Engineer: A target phenylalanine lies between two helices of our 65-residue minibinder. The target is a helix-turn-helix transcriptional regulator from Actinomycetota.

Target sequence: MPRRSAADREPGPPEPGPAEASPGIEHALGLHIAERIREYRQQLGMSGSQLAIASGLSKGMLSKLENGQVSPSLATLVRLSGALQVPVTAFFRGLDEERDVLFVKAGQGMDISARSSRRKAHRYQLLGSMRGPNKRMEPVLVTLHARSEVFPLYQHAGTELIYVLSGEMVYGVGGSEYTMEAGDTLQFDGEVSHGPRRLVSLPTMFLSIKAFGGTQA

Starting binder: ERMVSNFFQGFYEKARSPTITTEELEDYLRAALYIYRNSPGLDEETLRRYRRARAVIERKLRENA

Folding the sequences together gives this model.
Amino acid sequence: MPRRSAADREPGPPEPGPAEASPGIEHALGLHIAERIREYRQQLGMSGSQLAIASGLSKGMLSKLENGQVSPSLATLVRLSGALQVPVTAFFRGLDEERDVLFVKAGQGMDISARSSRRKAHRYQLLGSMRGPNKRMEPVLVTLHARSEVFPLYQHAGTELIYVLSGEMVYGVGGSEYTMEAGDTLQFDGEVSHGPRRLVSLPTMFLSIKAFGGTQA
Amino acid sequence: ERMVSNFFQGFYEKARSPTITTEELEDYLRAALYIYRNSPGLDEETLRRYRRARAVIERKLRENA
Repeated sequence: MPRRSAADREPGPPEPGPAEASPGIEHALGLHIAERIREYRQQLGMSGSQLAIASGLSKGMLSKLENGQVSPSLATLVRLSGALQVPVTAFFRGLDEERDVLFVKAGQGMDISARSSRRKAHRYQLLGSMRGPNKRMEPVLVTLHARSEVFPLYQHAGTELIYVLSGEMVYGVGGSEYTMEAGDTLQFDGEVSHGPRRLVSLPTMFLSIKAFGGTQA
Repeated sequence: ERMVSNFFQGFYEKARSPTITTEELEDYLRAALYIYRNSPGLDEETLRRYRRARAVIERKLRENA
């Protein structure tokens, strides 16, 4: 057999996956965005010609975009978002919802903590995303190491669940306080101001899970 | 590579907006993570753009948590 390296002008990316031999990330991303463009255009009852006019794109360019034949720039997506009356991030929704299972080993969550010389008192690890087009879950592992840290007040869309893994803290929701130790849970509307108030024993480690229902308000 | 690099730069710029929502930040994080995970061999400039975008998005998400 040829030890023929794949160096001679292979027609696409190296070993393609079983998913129809996707040629590479830029092609796969282009196909996803193309589907979103078509979907939003059809929801508005717009023809391709109408979208081209509204976005300032040529009809040919739009046809190539909608068929995944050309990769759009973010600037092009901003123009399309205006014409389609969606936020530009709508073109990226659903990218990873094709995954049925997400497995993250202990310690391998994505670290979203501050990287600077801010004290390492607070560690945040994103533990991956829940699947499903209208059900999103954002689990974060929080570890608090020092009592002297200032605790900001948090507020966001969605429902939040706190589950304490170790340590003990006082957690505030609105005007109420809850003393929480390992095994305790607290569930609340994230739009109500909330957050740790005091750390009673250290380290305090807890899961913070934000859940978002179907249509978000 | 050029498309990917420009997306990371764009994500960085959008994430810095004072009016960006938590939902938008999450969407940009998902997009950035997906692209990074599926793009082996990114050049140094593109990796720098990715890291900058991720850092800003992560910071603002923590501020909203």

What surrounds that phenylalanine?

Analyst: The structures and binding effects here are all computed, not measured. That residue, target F92, meets binder F7 and F11 from helix 1 and A31 from helix 2. Target L29, I33, L74 and L77 offer more hydrophobic surface, while target E26, T89 and R93 supply polar contacts. Each variant is compared with the baseline, the best design so far.

Engineer: Binder I35, in helix 2, rests against target L29. What does I35P do?

Analyst: Predicted affinity decreases sharply, and no reliable binding position emerges. Proline lacks a backbone NH and probably distorts the helix. I35 stays.

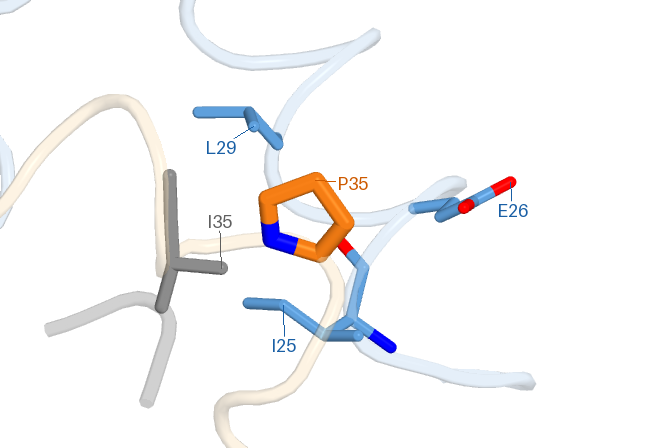
I35P overlaid on the baseline pose near target I25, E26 and L29, with the old side chain gray, the new one orange and target residues blue. Here and below, any dashes link polar atoms that lie close in one sampled model; only those that persist from model to model count as bonds in the text.

Engineer: Binder E58, in helix 3, touches target I112. How about E58R?

Analyst: It ranks about the same, so E58 stays. Arginine keeps that contact and hydrogen-bonds to the target's D111 backbone, while binder R30 loses its bond to target S129. These effects may cancel.

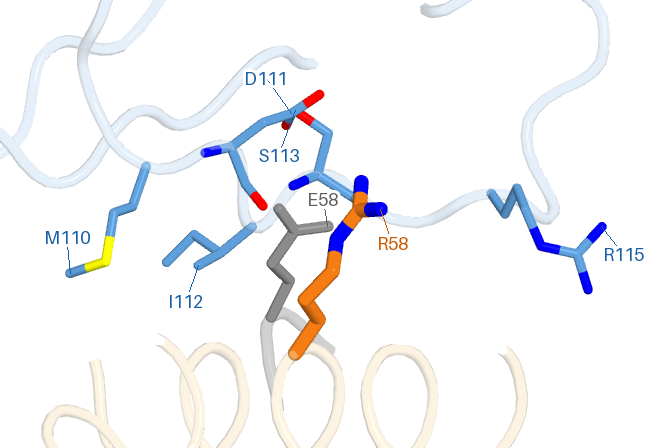
E58R beside target D111 and I112.

Engineer: In helix 2, binder D27 touches and hydrogen-bonds to target T89 and forms a salt bridge with target R93. What about D27Y?

Analyst: It comes out behind in the prediction and is dropped. Its placement is too uncertain for contacts to explain why, though tyrosine cannot form that salt bridge.

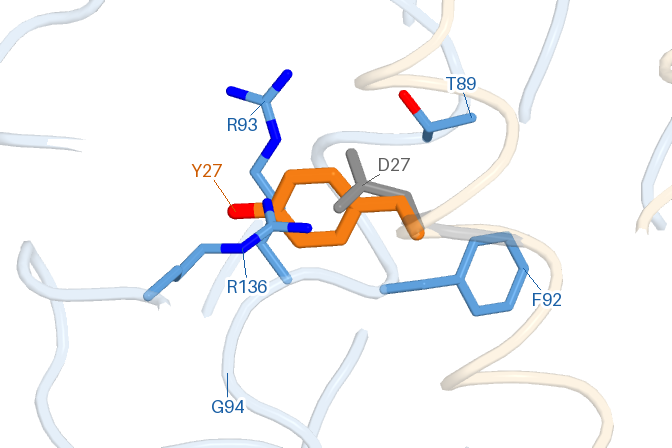
D27Y overlaid on the baseline pose near target T89, F92 and R93.

Engineer: And D27E, lengthening that same partner of target T89 and R93?

Analyst: Predicted affinity is essentially unchanged, and D27 stays. Glutamate touches T89 without the hydrogen bond or salt bridge, and the binder shifts. Those bonds may therefore be dispensable.

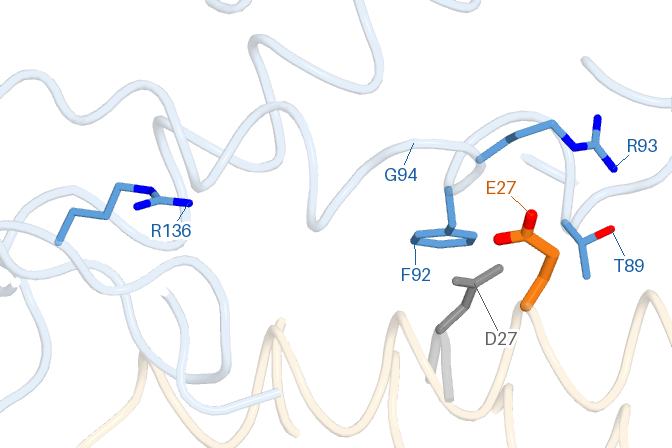
D27E beside target T89, F92 and R93.

Engineer: Binder R2, in the opening loop, only grazes target E26. What happens with R2S?

Analyst: This replacement is predicted to improve binding and joins the baseline. Serine also just brushes E26, but binder N6 now touches target S73 and hydrogen-bonds to the target's L74 backbone, while binder R30 loses its bond to target S129. The benefit seems indirect, perhaps because serine suits the start of a helix.

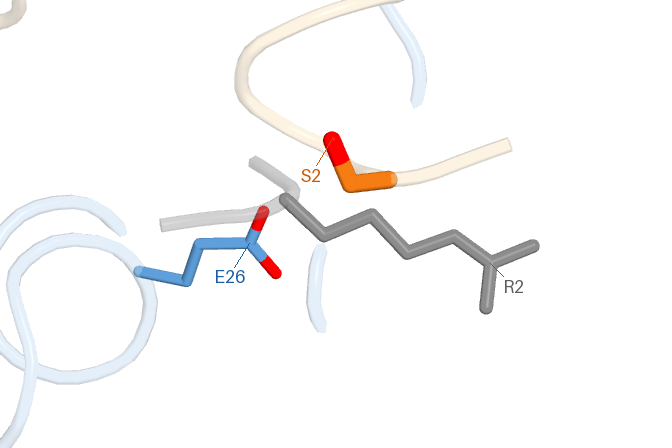
R2S near target E26.

Engineer: Binder M3, in helix 1, lies against target E26, L29, S71 and P72, with its backbone hydrogen-bonded to E26. How does M3K fare?

Analyst: It ranks far worse, so M3 stays. Lysine gains a hydrogen bond to the S71 backbone but leaves L29 and P72, and binder V4 loses hold of target E26. A charged tip probably suits this partly hydrophobic spot poorly.

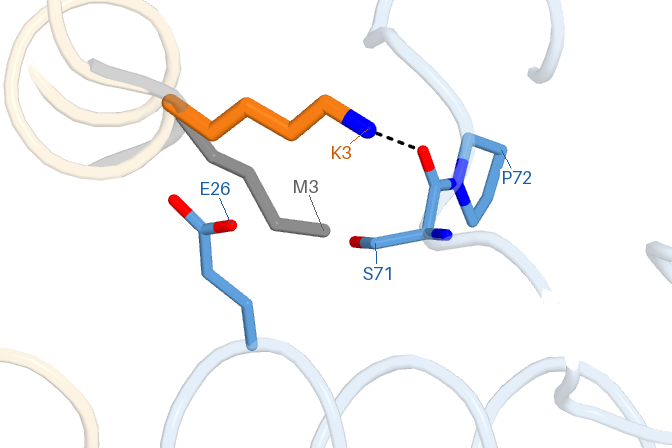
M3K near target E26, S71 and P72, with the old binder overlaid on the new pose.

Engineer: Binder D27 now pairs with target R93 and R131, besides bonding to target T89. What does D27L give?

Analyst: Predicted affinity decreases, and the baseline holds. Leucine touches T89 and R93 without polar bonds, the binder moves, and the backbones of binder M3 and V4 lose their hydrogen bonds to target E26. In this pose, packing apparently fails to repay those losses.

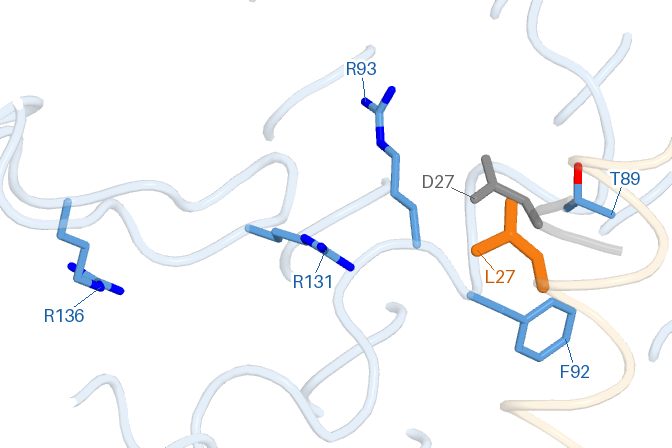
D27L among target T89, F92, R93 and R131.

Engineer: In helix 1, binder G10 hardly reaches target L74, and binder K14 skims target L74 and V78. What about G10I with K14L?

Analyst: The pair comes out ahead in the prediction, and both carry forward. I10 meets target L74 and L77, and L14 meets target L74 and V88. The binder resettles, its N6 now bonding to target S71 and the P72 backbone. Covering this hydrophobic patch likely helps, as may removing glycine from a helix, but neither replacement can be credited alone.

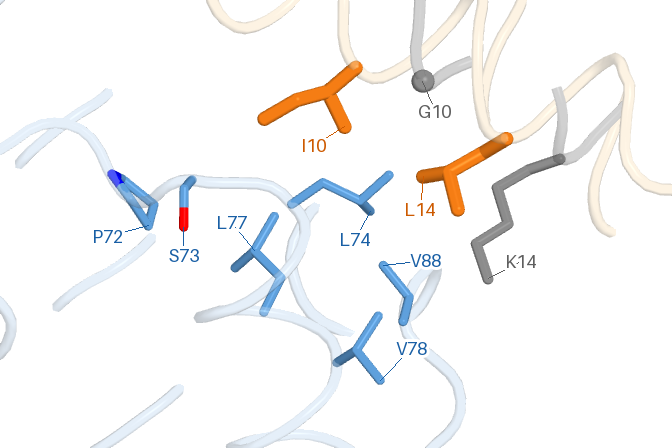
G10I and K14L beside target L74, L77 and V88.

Engineer: Binder R30, in helix 2, currently leans on target D96. And R30H?

Analyst: The prediction is about level, so R30 stays. Histidine contacts target R131 instead, in an altered pose, possibly an even trade.

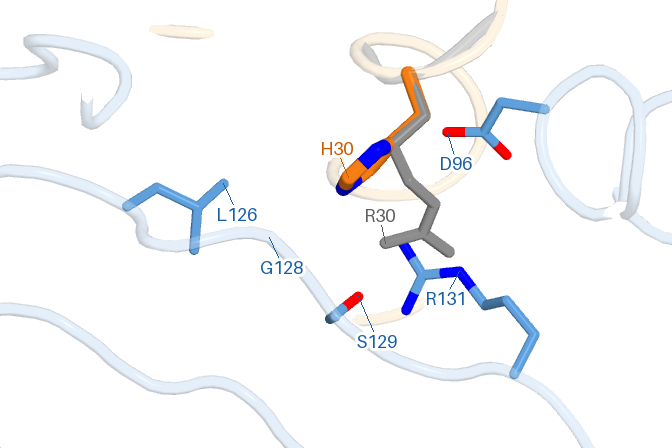
R30H near target D96 and R131, with the old binder overlaid on the new pose.

Engineer: Binder D27 still bonds to target T89 and R93. How does D27Y do on this baseline?

Analyst: It ranks about the same and is not kept. Tyrosine rests on T89, and binder E24 and Y28 gain hydrogen bonds to that threonine, perhaps making up for the aspartate's.

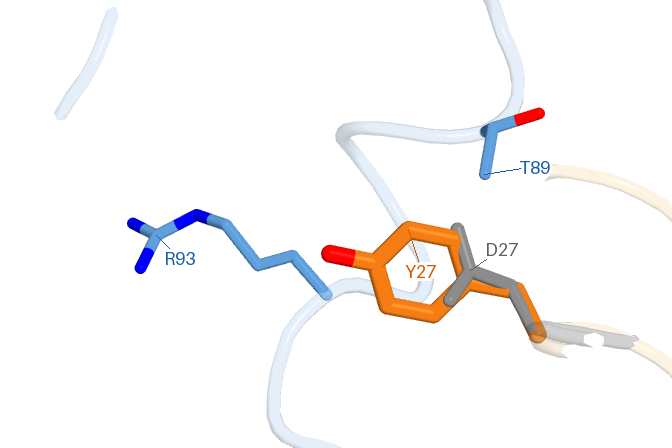
D27Y near target T89 and R93, with the old binder overlaid on the new pose.

Engineer: And D27L here, replacing the same aspartate at target T89 and R93?

Analyst: Predicted affinity increases, and L27 enters the baseline. Leucine now reaches target F92 as well as T89 and R93, while binder E24 and Y28 hydrogen-bond to T89. This replacement ranks worse without G10I and K14L, so that pair probably sets up a pose in which leucine fits.

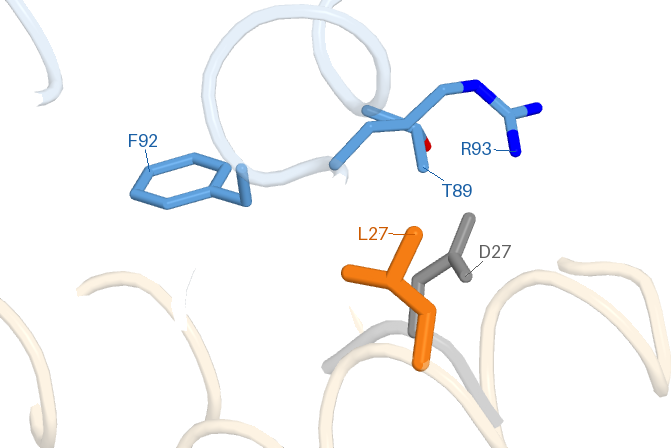
D27L beside target T89, F92 and R93.

Engineer: Binder E24, in helix 2, touches and hydrogen-bonds to target T89. What does E24Q change?

Analyst: Predicted binding holds steady, and E24 stays. Glutamine makes the same contacts, suggesting the charge matters little.

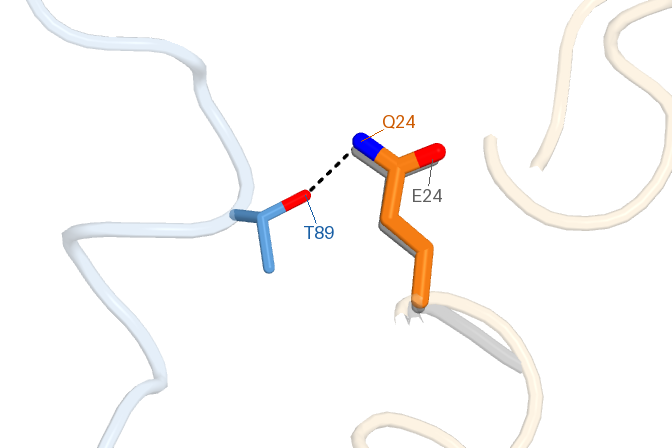
E24Q beside target T89.

Engineer: Binder Y28, also in helix 2, sits against target T89 and F92 and hydrogen-bonds to T89. How about Y28L?

Analyst: That variant ranks better and becomes the baseline. Leucine keeps only the packing against T89, and as the pose adjusts, binder L27 leaves that threonine. The contacts do not explain the gain.

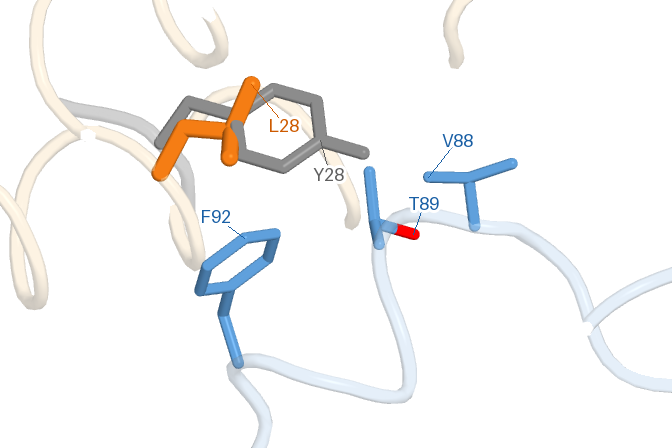
Y28L near target V88, T89 and F92.

Engineer: Binder N64, in helix 3, has no lasting contact with the target. What about N64R?

Analyst: There is no clear change in predicted affinity, so N64 stays. The pose moves, but arginine finds no steady partner either, probably being too far away.

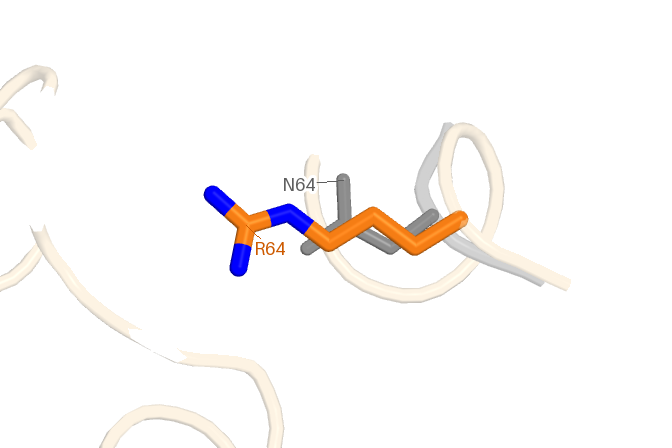
N64R, with no target residue close enough to draw.

Engineer: Binder A31, in helix 2, now only brushes target L95. And A31S?

Analyst: The two rank about equally, and A31 stays. The binder shifts, and serine lightly touches target F92 and L95. Either small side chain seems to fit.

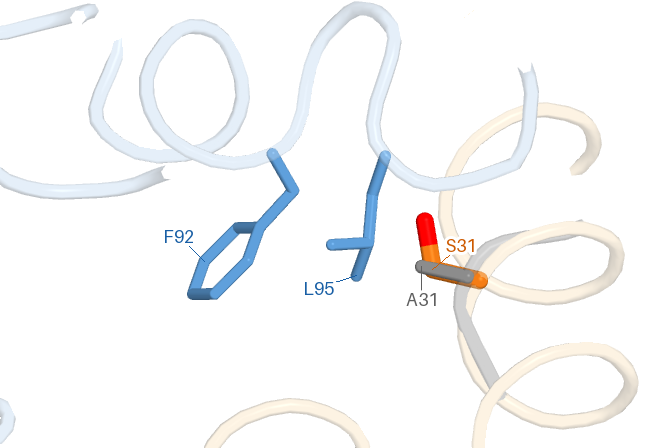
A31S near target F92 and L95.

Engineer: Which design leads overall?

Analyst: The one carrying R2S, G10I, K14L, D27L and Y28L, which ranks far better than the start in the prediction.

Its sequence: ESMVSNFFQIFYELARSPTITTEELELLLRAALYIYRNSPGLDEETLRRYRRARAVIERKLRENA

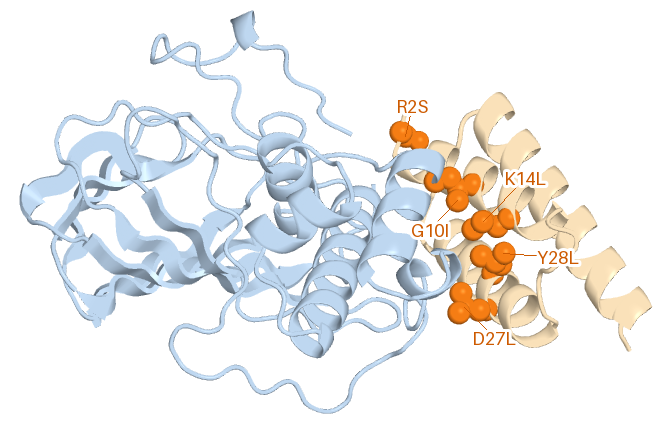
The whole final complex, with the target pale blue, the binder pale orange and side chains that differ from the start as orange spheres.

Engineer: So what does this target want from a binder?

Analyst: The predictions favor a hydrophobic face spanning two helices. On helix 1, binder M3 and F7 cover target L29, binder F7, I10 and F11 meet target F92, and aliphatic side chains at binder positions 10 and 14 together cover target L74, L77 and V88. On helix 2, they favor leucine at 28, and at 27 once I10 and L14 are present, with binder I35 against target L29 and L95.

Polar contacts border this face: the binder's backbone at 3 and 4 bonds to target E26, and binder N6, E24 and R30 pair with target S71, T89 and D96, respectively. Serine is favored over arginine at binder position 2, while the replacements at 24, 30, 31, 58 and 64 make little difference. The predictions argue against lysine at 3, proline at 35, and assuming that a side chain at 27 behaves alike on every baseline.